Improving a small protein binder, one substitution at a time

The target is dihydroneopterin triphosphate pyrophosphatase from Corynebacterium, and the sequence shown may be one domain of it. The binder is a 65-residue minibinder.

Target sequence: MTPEFILDLRKKIGHTELWLPGVTAIILKGDEVLLVKRSDNGEWTPVTGICDPREEPHVTAVREAKEETGLEVAVEKLLWVQAVGPVEYPNGDVTSYVDTAFVCRPTADTDPYPADDESTDVAWFHVKHLPPMQPRFSHLIQAAREGISGFGSQNS
Starting binder sequence: GREEKIEEAAKELIKLIKKNGKVSEEDMRAVIRKVFGDDKSEEEYDELYYDVWYELSRRLDLYRF

All structures here, and all effects on binding, are computed by a prediction model; none has been measured in a laboratory.

The site on the target is mixed in character. One helix offers E4, I6, L7, R10 and K11, with the chain start, M1 and T2, beside it and H15 just beyond. Strands supply L20, G22, T48, G49, Y89, D93, T95, Y97 and D99. Loops add D40, P90, N91 and E118. Greasy patches therefore lie close to both acidic and basic groups.

In the starting design, three binder helices and a closing loop face this site. I17 on helix 1 packs against the target's P90, and E25 on helix 2 against H15. Helix 3 runs past the target's helix, with Y50, W53, Y54 and R58 along it. The final loop, L62 to F65, reaches in among the strands. Each trial below changes the best design so far and is compared with it.

1. The substitution is L62D, in the binder's closing loop. L62 packs against the target's Y89, P90 and N91. The variant is predicted to bind more weakly, so the starting design remains the best design so far. The model finds no reliable position for D62. A likely reason is that a charged side chain is a poor replacement for a greasy one against Y89 and P90.

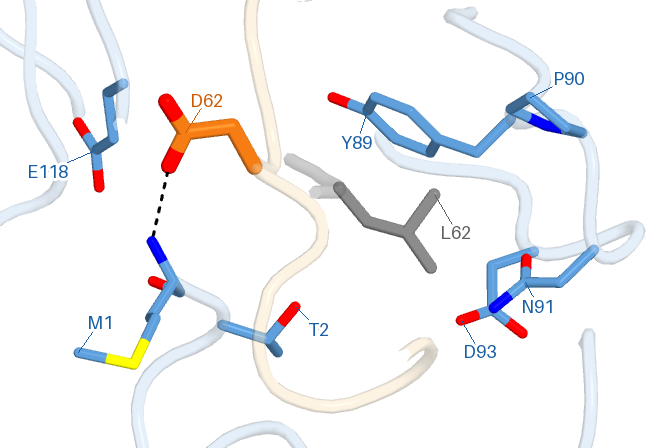
L62D in close-up, with the old side chain gray, the new one orange and target residues M1, T2, Y89, P90, N91, D93 and E118 blue. Only one of the repeated predictions is pictured each time, with dashes for its possible hydrogen bonds; a bond that most other predictions lack is treated as absent in the text.

2. The substitution is E25N, on binder helix 2, where E25 packs against the target's H15. It is predicted to be neutral and is not carried forward. N25 forms a hydrogen bond to H15, while binder W53, elsewhere in the interface, loses its own contacts with H15 and its hydrogen bond to D93. The gain and the losses may roughly cancel.

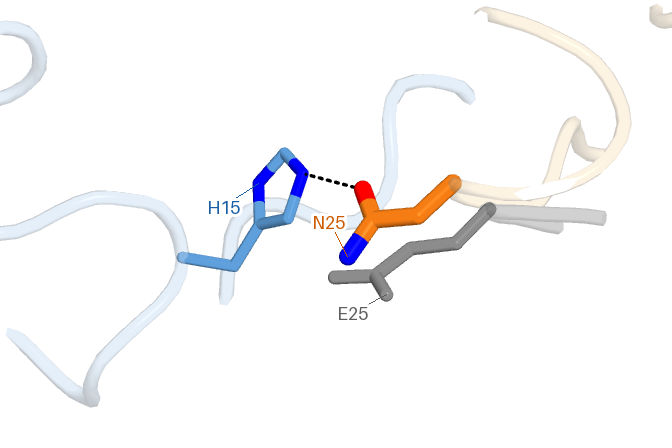
E25N in close-up, with target residue H15.

3. The substitution is L60A, near the end of binder helix 3. L60 makes only slight contact with the target's T2 and N91. Predicted binding is unchanged, and the best design so far stays as it is. A60 has no lasting contact with the target. Since L60 contributes little contact to begin with, trimming it probably costs little.

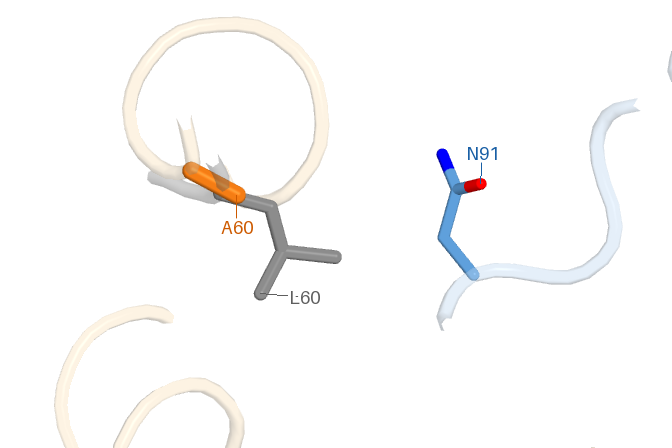
L60A in close-up, with target residue N91.

4. Three substitutions come together: I17L/W53K/R58Q. I17 packs against the target's P90. W53 packs against R10, G14, H15 and D93 and hydrogen-bonds to D93, while R58 only grazes L7. The triple variant is expected to be a weaker binder and is set aside. None of the three new side chains is placed with confidence. Losing the broad aromatic surface of W53 may matter, but the trial cannot say which substitution is responsible.

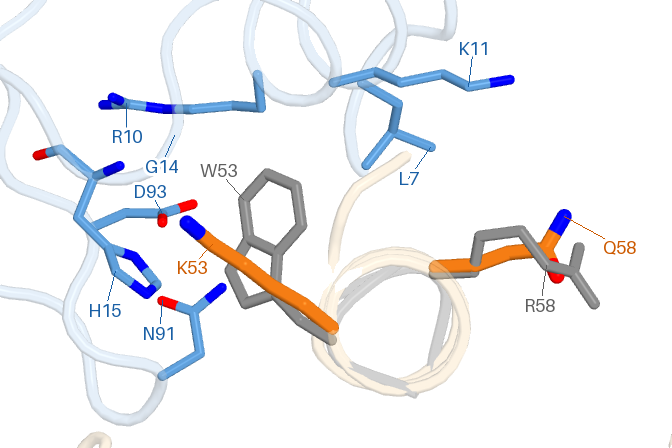
W53K and R58Q in close-up, with the variant laid onto the earlier design's pose and target residues L7, R10, K11, G14, H15, N91 and D93.

5. The substitution is Y54R, on binder helix 3, where Y54 packs against the target's L7. Predicted binding is improved, and Y54R is carried forward. R54 still packs against L7 and adds salt bridges with E4 and D8. The likely reason is charge: a basic side chain suits this acidic stretch of the target's helix.

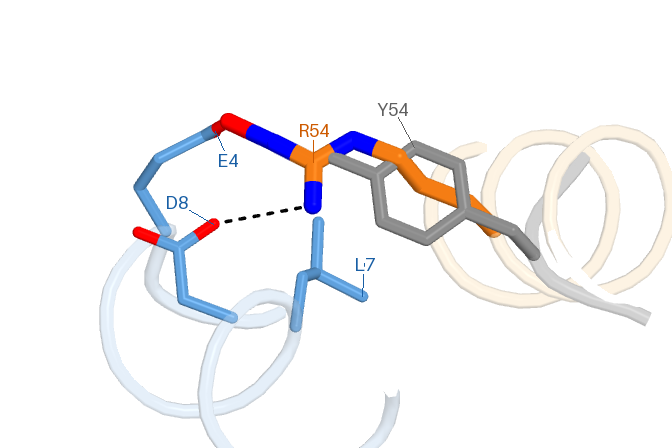
Y54R in close-up, with target residues E4, L7 and D8.

6. The substitution is Y50W, also on binder helix 3, where Y50 packs against the target's K11. The variant is predicted to bind much more tightly and becomes the best design so far. W50 covers L7 and R10 as well as K11. Nearby, W53 shifts from G14 and H15 toward T2 and L7. The larger aromatic surface of tryptophan probably explains much of the gain.

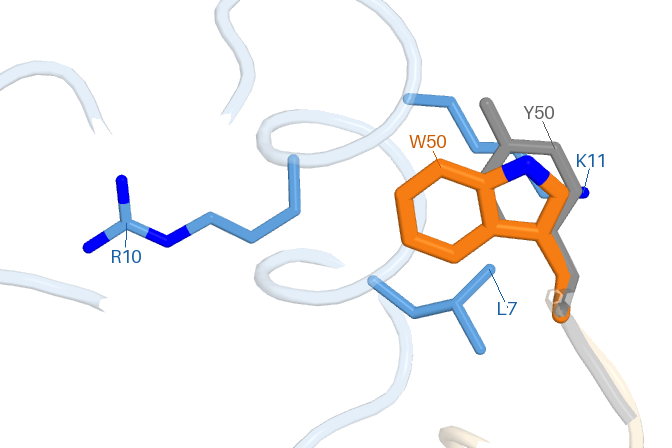
Y50W in close-up, with the old binder laid onto the new pose and target residues L7, R10 and K11.

7. The substitution is R64I, in the closing loop. R64 packs against the target's R38 despite their like charges, and its side chain hydrogen-bonds to the backbone of E118. Its own backbone hydrogen-bonds to Y89. Predicted binding is weaker, and R64 is kept. I64 retains the packing on R38 and the backbone bond to Y89, but not the bond to E118. Isoleucine has no polar group in its side chain to replace it, which may account for the loss.

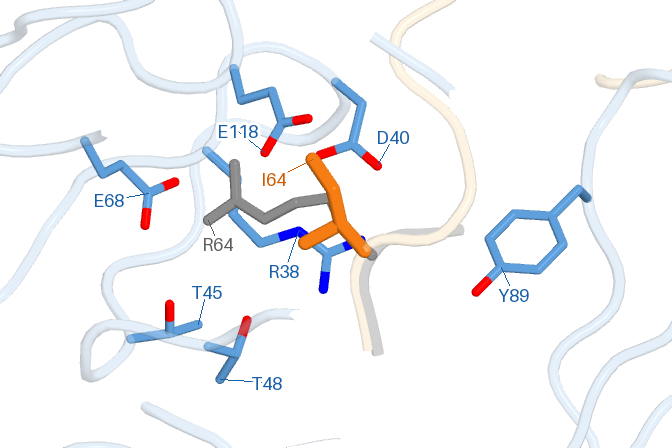
R64I in close-up, with target residues R38, D40, T45, T48, E68, Y89 and E118.

8. The substitution is Y63E, one position earlier in the loop. Y63 packs against the target's T2, I6, Y89, D93 and T95, hydrogen-bonds to R10 and D93, and makes a backbone hydrogen bond to Y97. The change is predicted to be strongly deleterious, so Y63 stays. E63 has no dependable position in the model. Glutamate lacks the aromatic ring that fills this pocket, and its negative charge is probably unwelcome near D93.

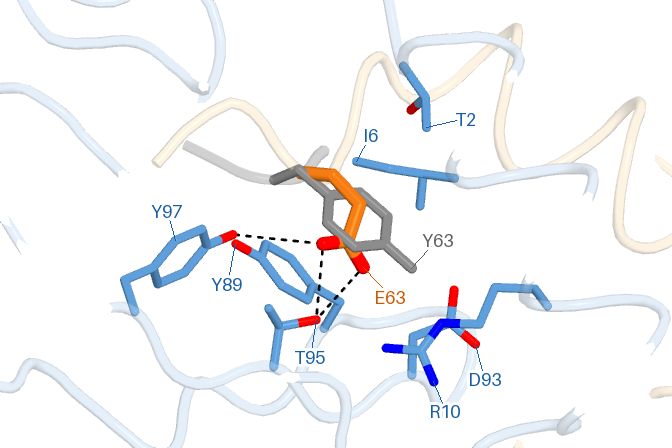
Y63E in close-up, with target residues T2, I6, R10, Y89, D93, T95 and Y97.

9. Three substitutions are combined: E25M/R64Q/F65L. E25 packs against and hydrogen-bonds to the target's H15. R64 packs against R38 and bonds to the backbone of E118. F65 packs against G22, T48, G49, Y97 and D99, with a backbone hydrogen bond to R136. The combination is predicted to bind far more weakly and is dropped. M25 only packs against H15, Q64 hydrogen-bonds to R38 but no longer to E118, and L65 keeps much of the packing without the bond to R136. Lost polar contacts may contribute, though the share of each substitution is unknown.

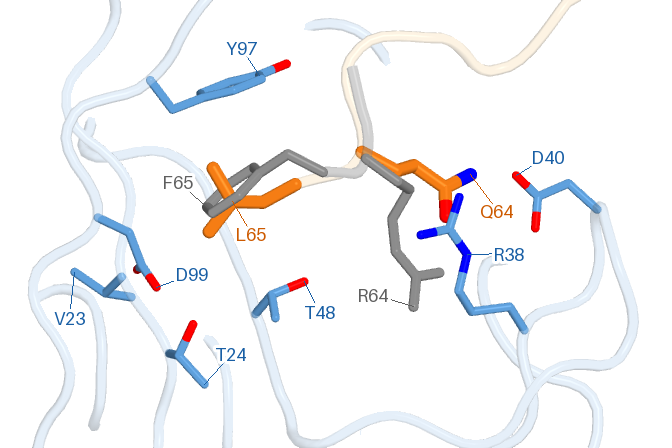
F65L and R64Q in close-up, with target residues V23, T24, R38, D40, T48, Y97 and D99.

10. The substitution is I17V, on binder helix 1, where I17 packs against the target's P90. The variant is expected to be a stronger binder, and V17 is carried forward. V17 still packs against P90, while W53 gives up a hydrogen bond to D93. These contacts do not explain the gain; a slightly smaller greasy side chain may simply fit better.

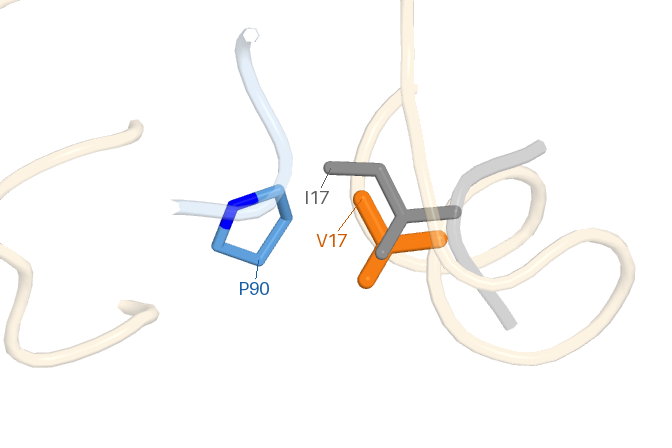
I17V in close-up, with target residue P90.

11. The substitution is E25W, on binder helix 2, where E25 hydrogen-bonds to the target's H15. Predicted binding is sharply reduced, and E25 is retained. W25 has no stable contact with the target, and W50 moves off R10 and K11 toward G14 and H15. The bulky, mostly nonpolar ring probably cannot stand in for a compact polar partner to H15.

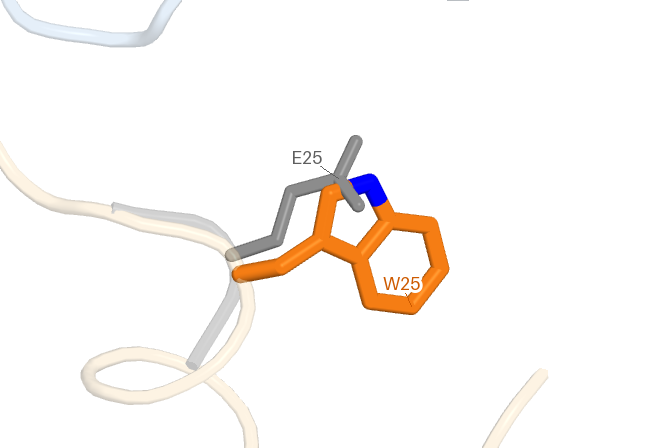
E25W in close-up, with the old binder laid onto the new pose and no target residue close enough to be drawn.

12. The substitution is R58Y, on binder helix 3. In the current best design, R58 packs against the target's M1 and forms a salt bridge with D117. The variant is predicted to bind far more weakly, and R58 remains. Y58 still packs against M1 but has no charge to pair with D117. W50 also loses its contact with R10. These changes fit the direction of the result, but do not clearly explain its size.

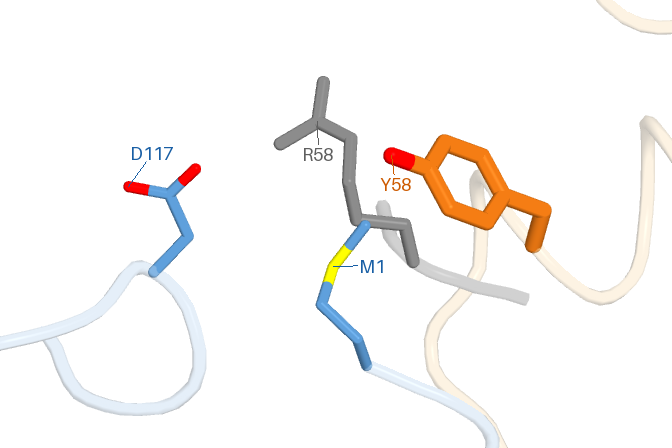
R58Y in close-up, with target residues M1 and D117.

13. Three substitutions come together: E25D/W53N/R58Q. E25 hydrogen-bonds to the target's H15, W53 packs against T2, L7 and R10, and R58 packs against M1 and pairs with D117. The combination is predicted to be beneficial, and all three are carried forward. D25 keeps the bond to H15, N53 hydrogen-bonds to N91, and Q58 packs against M1 and T2 while its side chain bonds to the backbone of T2. D61 also gains a bond to the backbone of M1. New polar contacts may outweigh the lost packing and salt bridge, but no single substitution can take the credit.

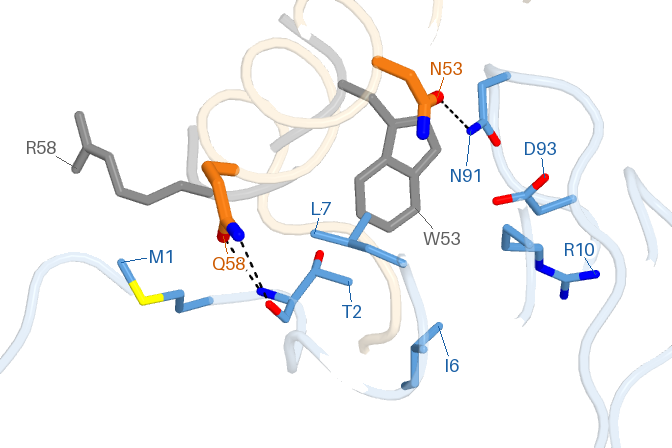
W53N and R58Q in close-up, with target residues M1, T2, I6, L7, R10, N91 and D93.

14. The substitution is Q58F, on binder helix 3. Q58 packs against the target's M1 and T2, and its side chain hydrogen-bonds to the backbone of T2. Predicted binding is much weaker, so Q58 stays. F58 packs against M1 alone. Phenylalanine cannot form the hydrogen bond that glutamine makes, which is a plausible part of the penalty.

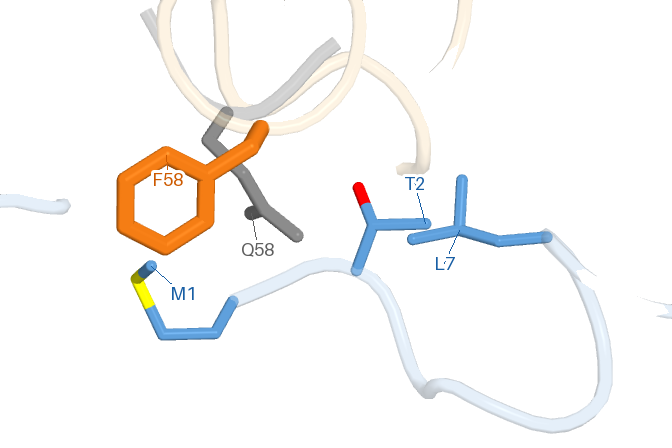
Q58F in close-up, with target residues M1, T2 and L7.

15. The substitution is R54P, in the middle of binder helix 3. R54 forms a salt bridge with the target's E4 and packs against L7. The change is predicted to be severely deleterious, and R54 is kept. P54 packs against L7 and K11, but the salt bridge is gone. Proline carries no charge and tends to disrupt helices, so it is probably a poor choice here on both counts.

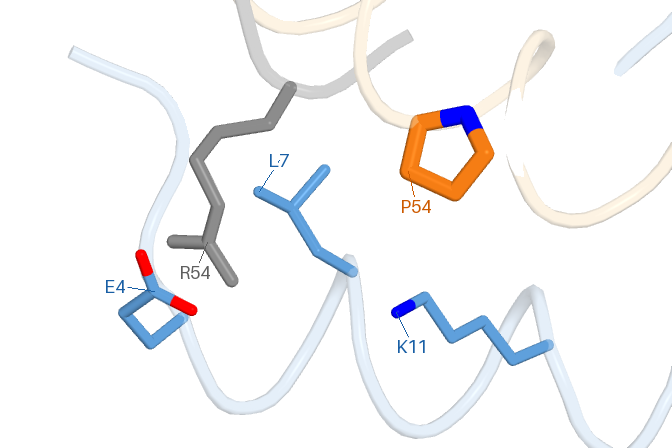
R54P in close-up, with target residues E4, L7 and K11.

16. Three substitutions are joined: R54M/Y63W/R64K. R54 pairs with the target's E4 and packs against L7. Y63 packs among T2, I6, L20, Y89, D93 and T95 and hydrogen-bonds to R10 and D93. R64 pairs with E68 and bonds to the backbone of E118. The variant is predicted to be a far weaker binder and is not adopted. M54 keeps only L7. W63 turns to M1, T2, P3, I50 and E118, losing R10 and D93, while K64 forms salt bridges with E68 and E118. The lost polar contacts of R54 and Y63 may matter most, but the three effects are not separated.

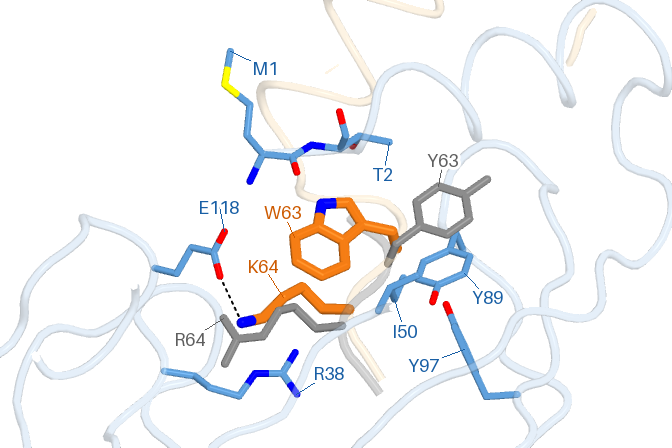
Y63W and R64K in close-up, with target residues M1, T2, R38, I50, Y89, Y97 and E118.

The overall best is the design from trial 13. It differs from the start by I17V/E25D/Y50W/W53N/Y54R/R58Q and is predicted to bind far more tightly than the starting design.

Final binder sequence: GREEKIEEAAKELIKLVKKNGKVSDEDMRAVIRKVFGDDKSEEEYDELYWDVNRELSQRLDLYRF

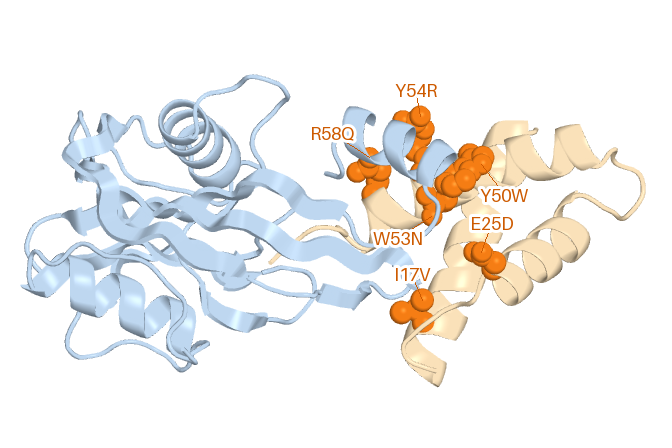
The whole final complex, with the target pale blue, the binder pale orange and the side chains that differ from the start shown as orange spheres.

What this target wants from a binder

The predictions favor a closing loop that combines greasy, aromatic and basic side chains. Position 62 favors a greasy residue against Y89 and P90, and aspartate is disfavored. Position 63 favors tyrosine, which fills its pocket and also bonds to R10 and D93; glutamate is strongly disfavored, and tryptophan appears only in a losing combination. Position 64 favors arginine over isoleucine. Lysine and glutamine there, like leucine at 65, were tried only in losing combinations, so the case against them is weaker.

On helix 3, position 50 favors tryptophan, with its wide surface over R10 and K11. Position 54 favors arginine, which pairs with E4 while touching L7; proline is best avoided. At 58, the aromatic residues tyrosine and phenylalanine are strongly disfavored. Glutamine is part of the best design, but also of a losing combination. Asparagine at 53 likewise has support only as part of a group. Position 60 seems to matter little.

Near H15, position 25 favors a small polar or acidic residue and disfavors tryptophan. Against P90, position 17 favors valine over isoleucine, for reasons the contacts leave open.

In short, the predictions favor matching charge at E4, aromatic surface over R10 and K11, and polar partners for H15 and the backbone of T2. They count against acidic residues in the greasy parts of the loop and bulky rings at 25 and 58.